Designing a minibinder against CarD

A tryptophan on one helix of CarD, the RNA polymerase-binding transcription factor of Mycobacterium tuberculosis, lies among the side chains of an 80-residue minibinder. Nearby helices of the target present arginines, and one of its strands pairs with the binder's opening loop.

Target sequence: MIFKVGDTVVYPHHGAALVEAIETRTIKGEQKEYLVLKVAQGDLTVRVPAENAEYVGVRDVVGQEGLDKVFQVLRAPHTEEPTNWSRRYKANLEKLASGDVNKVAEVVRDLWRRDQERGLSAGEKRMLAKARQILVGELALAESTDDAKAETILDEVLAAAS

Starting binder: QLYAVISEKSAEKLYESESEDFLLFMADARERYETLAAGDGDDDDADDLIDEKQFRELARFMRLRFMRFLIMLAILLADQ

Folding the sequences together gives this model.
């Protein structure tokens, strides 16, 4: 994958980011290009080696075909979750770290449904909030809309499928 | 390992967020373990409680994850 200034990408755990610049740095006597990413969430600026961007999970915003798959995940009537809380929590952390928007959608769906049925602990609520923020940011970019409208769409899909 | 370089302000925000996540997780896990150990849970909550082995295993996983995060953060700051 080749990135350039002005590209919008997804960075794991933090969602959408703008490639603001490409800088050259010298590391161990070797010149390397770094992507300067302005993360939409939290006003963070992160520098990632361009050659290793895919290894750390930087990816393009999902296209329309990928967006349809995300909504299929959110609507799925059947979910298989680990039965034990500790395994569910670990699995959800791994999904969020994966850089896969479909895995993020699984976390949002599963925690949202559990919250409706049984309620969530403080840590689970925080995990859901972070997962929603990532997903909403990517949906907004994919649909060329703002976060508020994307969040409304997400909530409508989740409520309709429940 | 070549990770992103980060400003001190951004690193502080990331550290605070990851520390809060870690602390909330540990509090959640401890409560679920202590509830089972005290015999206070009922059958309907069994899949939400954890035993000592599960607690120790998950706590070790989370400590290692947090340690890797701290190492990454130190590397990113050293490149400043």

All structures here are computed, and every verdict on binding is a prediction from them, not a measurement. Names such as W85, the tryptophan, always denote CarD residues, while numbered positions belong to the binder.

The first candidate changes A to P at position 4 and D to E at position 48, and predicted binding is stronger. Proline rests against V48 and V56, whereas alanine only grazes the target. Glutamate keeps the salt bridges to R88, R114 and R118, and its longer chain also lies against R118, though near the like charge of E124. Either gain in packing may contribute, and both changes are kept.

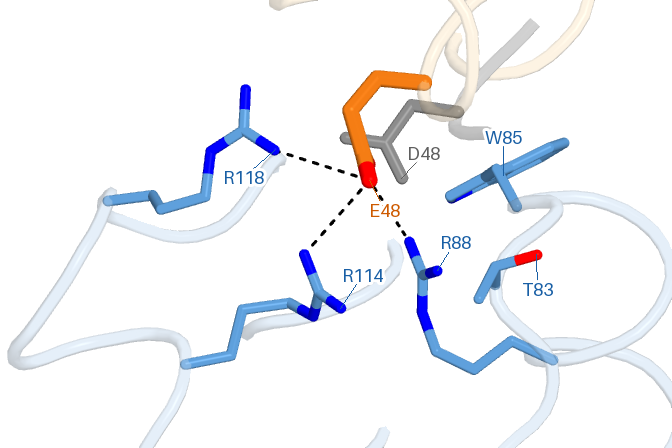
D to E at position 48 beside R88, R114 and R118, with the old side chain gray, the new orange and target residues blue. Throughout, dashed lines are the polar contacts of just the one model drawn; the text goes by what most predictions agree on, which may be fewer bonds.

Changing P to W at position 4 and R to N at position 65 is disfavored by the calculation. Tryptophan reaches Y11 and V46 through V48, but position 2 loses K32, P49 and N52, suggesting that the bulk displaces the loop. Asparagine largely gives up arginine's contact with L93.

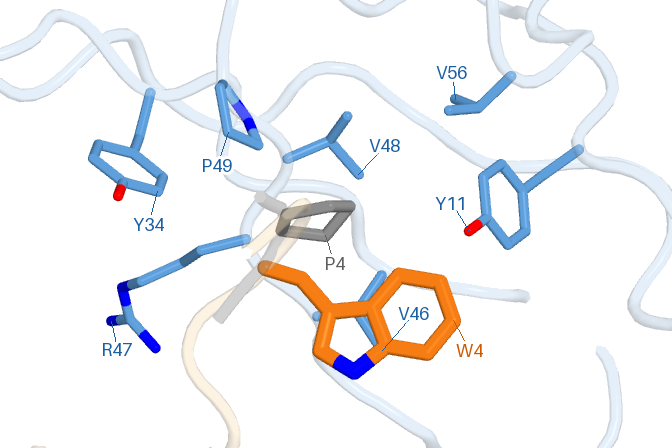
P to W at position 4, with Y11, V48 and V56.

Q to P at position 1 with L to D at position 24 is predicted to diminish binding. Proline loses glutamine's contact with Y55. Aspartate adds a salt bridge to R126, but the serine at position 17 loses its side-chain hydrogen bonds to R126 and K130, which may offset the gain.

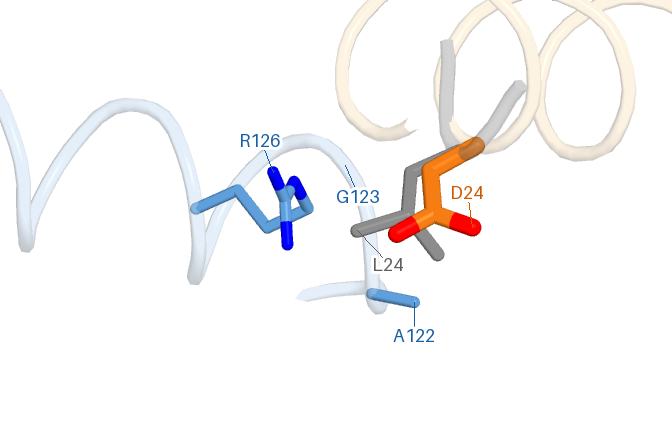
L to D at position 24, with A122, G123 and R126.

With V to Y at position 5, D to P at position 28 and R to K at position 32, predicted binding is far weaker. No reliable complex emerges. The original aspartate touches W85 and hydrogen-bonds to S121 and the G123 backbone. Proline cannot make those bonds and may distort the helix, though its effect is not isolated.

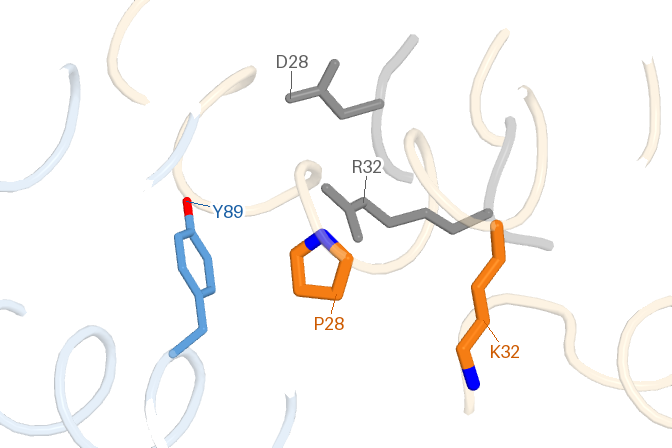
D to P at position 28 and R to K at position 32 near Y89, with the old binder laid onto the new pose.

K to A at position 13 with E to D at position 48 is predicted to be harmful. Alanine loses lysine's salt bridge and hydrogen bond to D43, along with its contact with L44. Aspartate still pairs with the arginines but no longer lies against R118. Either shortening could be responsible.

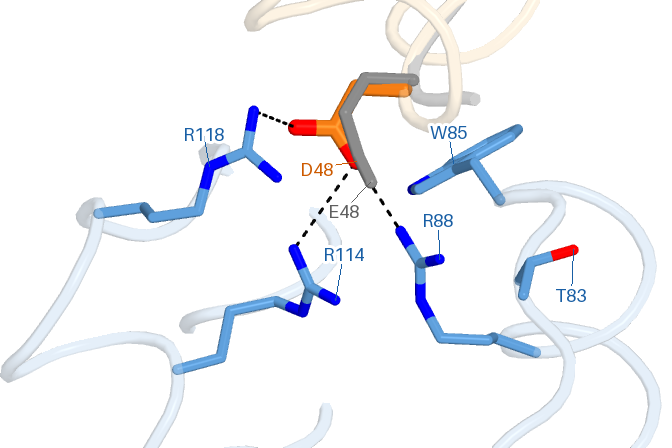
E to D at position 48, with R88, R114 and R118.

The next candidate combines Q to W at position 1, K to Y at position 13 and R to V at position 32, and is strongly disfavored by the calculation. Its placement is uncertain. Removing the charges that pair with D43 and E124 is one plausible cause.

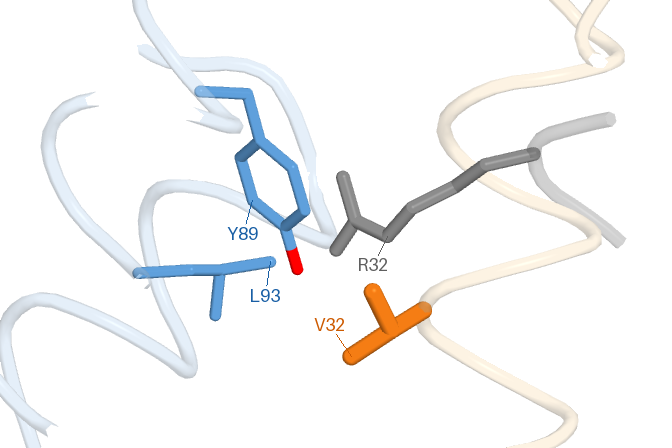
R to V at position 32 near Y89 and L93, with the old binder laid onto the new pose.

Changing D to T at position 28, R to H at position 32 and Q to S at position 54 is predicted to diminish binding greatly. The model finds no dependable arrangement. Position 54 originally only brushes N84, so suspicion falls on the other two, which engage W85, S121, G123 and E124.

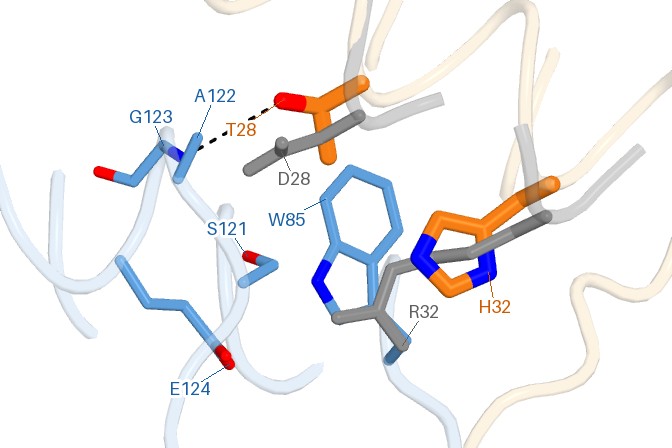
D to T at position 28 and R to H at position 32, with W85, S121 and E124.

V to I at position 5 with R to Q at position 32 leaves predicted binding about the same. Isoleucine retains valine's contact with R25 and backbone bond to R47, and adds Y34. Glutamine stays against W85 without the E124 salt bridge. Gain and loss may cancel, and the pair is not kept.

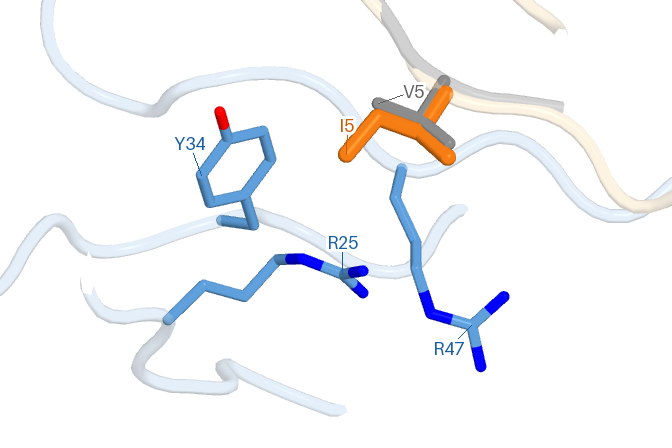
V to I at position 5, with R25, Y34 and R47.

V to I at position 5, F to G at position 25 and L to F at position 58 are together predicted to boost binding. Isoleucine again reaches Y34. Glycine all but withdraws from W85 and Y89, while the new phenylalanine keeps W85 and S86 and gains Y89. One ring may be taking over from another, although no single change can be credited. This becomes the best design so far.

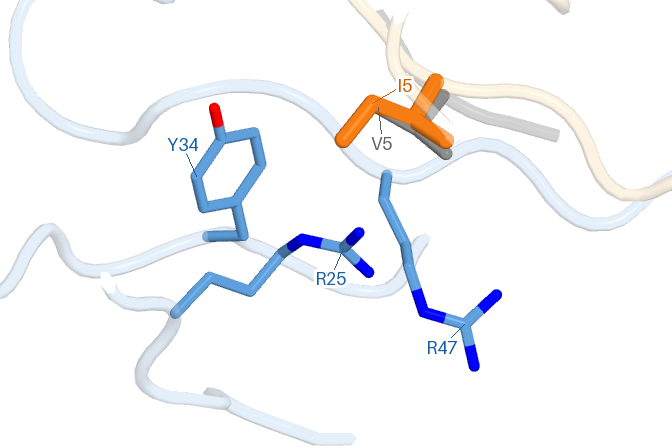
V to I at position 5, beside R25, Y34 and R47.

S to Q at position 17 with D to Y at position 47 is predicted to be harmless, but is not adopted. Glutamine loses serine's side-chain bonds to R126 and K130. Both positions keep their backbone hydrogen bonds, to R126 and W85 respectively, which may explain the tolerance.

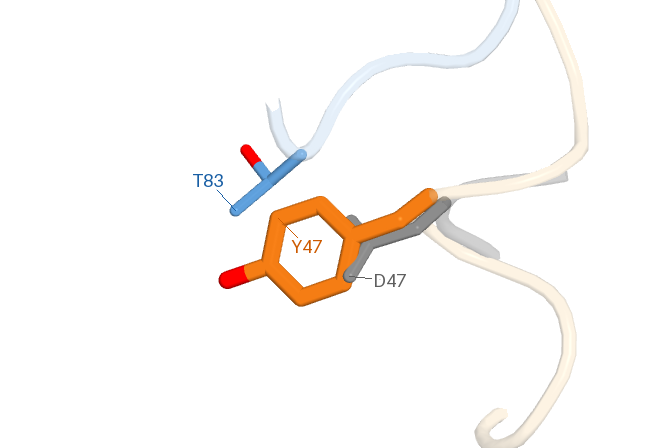
D to Y at position 47, with T83.

S to D at position 7 with Q to N at position 80 is slightly favored by the calculation, and both are carried forward. Aspartate skims R47 as well as T45, and asparagine just reaches R25, where glutamine has no steady partner. Such faint contacts do not explain the gain.

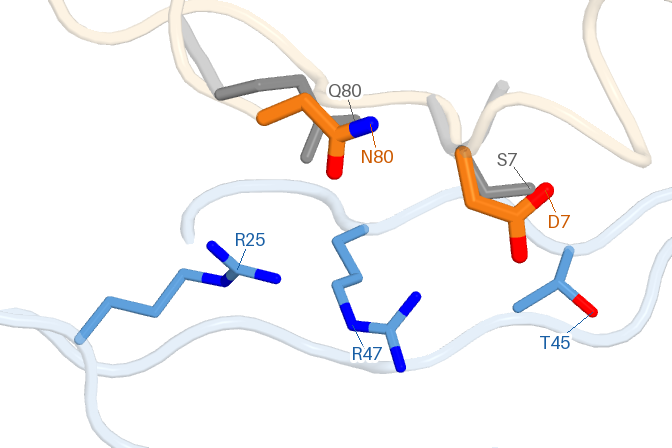
S to D at position 7 and Q to N at position 80, with R25, T45 and R47.

After L to I at position 2, E to Y at position 20 and R to I at position 32, predicted binding is far weaker. The binder cannot be placed reliably. The old leucine contacts K32 and P49, and the old charges pair with R126 and E124. Disturbing these together may be too much.

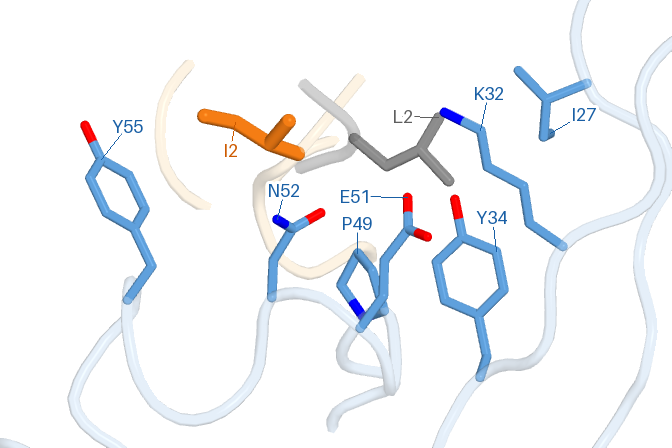
L to I at position 2, with K32, P49 and N52.

R to Y at position 32 with E to Q at position 48 is predicted to be neutral, and is not kept. Tyrosine lies against W85 and S121, while glutamine only grazes its neighbors. Their former salt bridges to E124, R88, R114 and R118 disappear, so these seem dispensable here, perhaps offset by new packing.

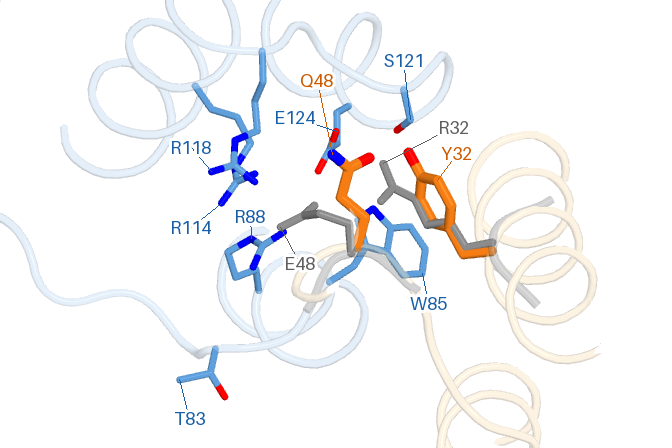
R to Y at position 32 and E to Q at position 48, with W85, R118 and E124.

Changing L to P at position 2, E to K at position 20 and N to Q at position 80 hardly alters predicted binding. Proline retains only P49, lysine replaces a salt bridge to R126 with a like charge, and glutamine leaves R25. The contacts do not explain this tolerance, and the best design so far stands.

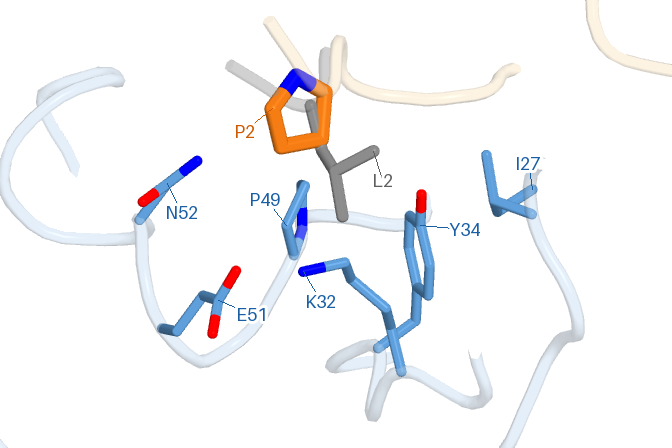
L to P at position 2, with K32, P49 and N52.

L to W at position 24 with R to I at position 65 is predicted to be harmless. Tryptophan covers A122 and R126 as leucine does, so its bulk appears to add little, and isoleucine nearly loses L93. Neither is retained.

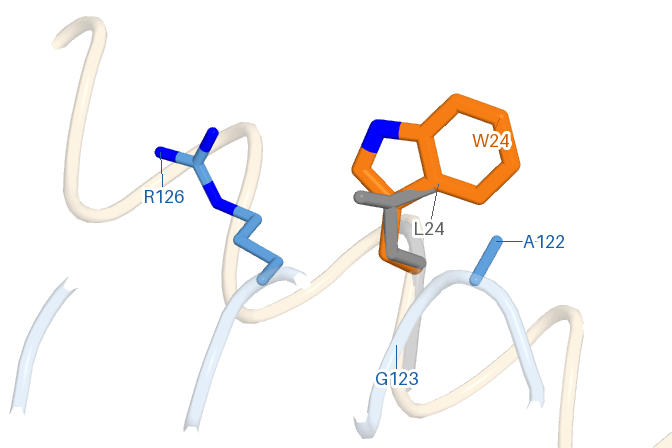
L to W at position 24, with A122, G123 and R126.

With L to P at position 2, S to E at position 17 and L to V at position 24, predicted binding is about unchanged. Proline shifts to N52 and Y55, and valine keeps A122 and R126. Glutamate trades hydrogen bonds for salt bridges to R126 and K130, but position 20 loses its own to R126, possibly an even exchange. The candidate is set aside.

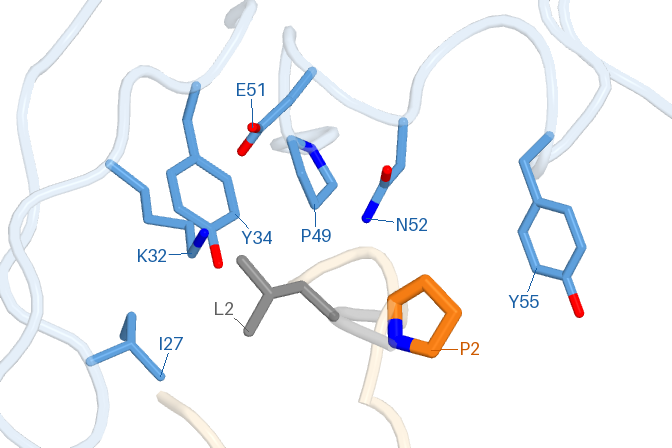
L to P at position 2, with P49, N52 and Y55.

L to N at position 2 with S to H at position 10 is disfavored by the calculation. Asparagine loses K32, P49 and N52. Histidine abandons serine's partners, L44 and T45, for Y11, P12 and V56. Position 5 also loses its backbone bond to R47, suggesting that the loop is pulled off the strand.

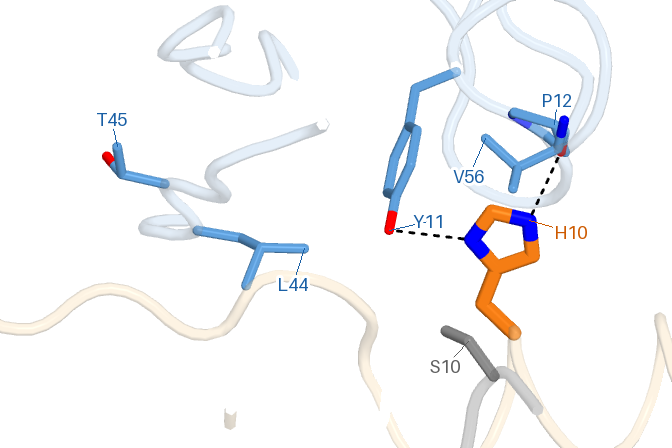
S to H at position 10, with Y11, P12, L44, T45 and V56.

P to W at position 4, L to N at position 14 and L to T at position 24 are together predicted to be harmful. Tryptophan spreads along V46 through P49, and position 2 again loses its usual partners. Asparagine puts a polar group against L44, and threonine loosens contact with A122 and R126. Each could contribute.

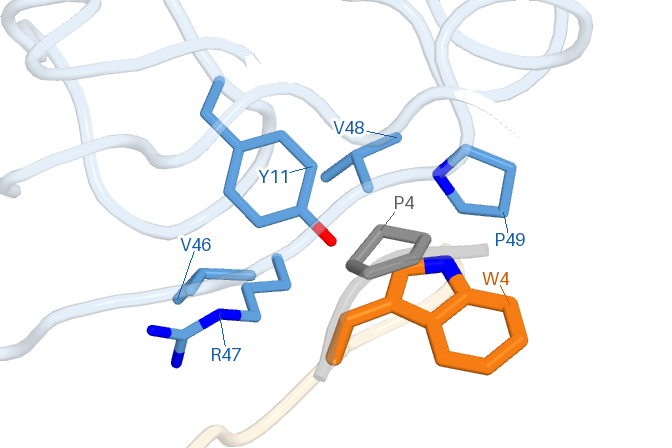
P to W at position 4 near V46, R47, V48 and P49, with the old binder laid onto the new pose.

With G to F at position 25 and E to Q at position 48, predicted binding is weaker. The restored ring meets Y89, L93 and G123, but positions 32 and 48 lose their salt bridges. Since the same glutamine is tolerated in another candidate, crowding by the ring is a plausible, unproven cause.

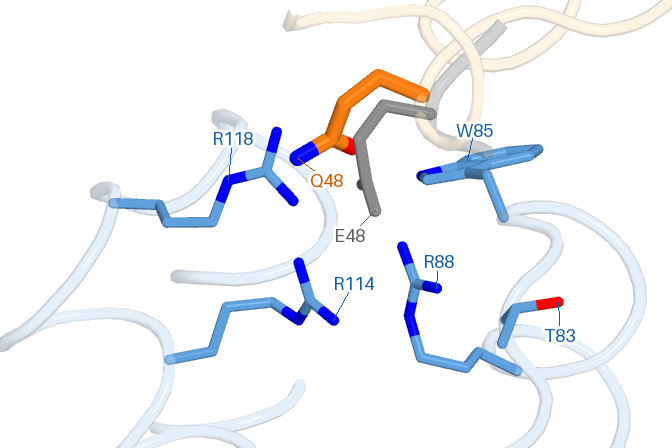
E to Q at position 48, with R88, R114 and R118.

The best design overall, strongly favored over the start by the calculation, carries P at position 4, I at 5, D at 7, G at 25, E at 48, F at 58 and N at 80.

Final binder: QLYPIIDEKSAEKLYESESEDFLLGMADARERYETLAAGDGDDDDADELIDEKQFREFARFMRLRFMRFLIMLAILLADN

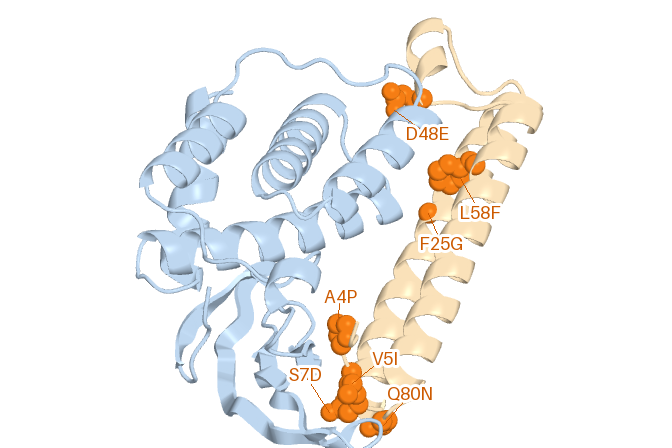
The final complex, with CarD pale blue, the binder pale orange and side chains that differ from the start as orange spheres.

The predictions favor a binder that surrounds W85 from positions 28, 29, 32, 50 and 58, and covers Y89, K90 and L93 with nonpolar side chains at 58, 61 and 62. Phenylalanine at 58 goes well with glycine at 25. Along CarD's strands, they favor leucine or proline at position 2, proline at 4, a branched nonpolar residue at 5 with its backbone paired to R47, serine at 10, and lysine at 13 facing D43. Acidic side chains at positions 20, 21, 45 and 48 complement the target's arginines, although those at 20 and 48 are sometimes replaceable, and position 24 accepts nonpolar residues of varied size.

The features to avoid, all inferred from combined changes, are tryptophan at position 4, histidine at 10, polar residues at 24, and loss of the lysine at 13 or the aspartate at 28. Position 32 tolerates glutamine or tyrosine against W85, but it calls for care, since every candidate with far weaker predicted binding alters it alongside other positions.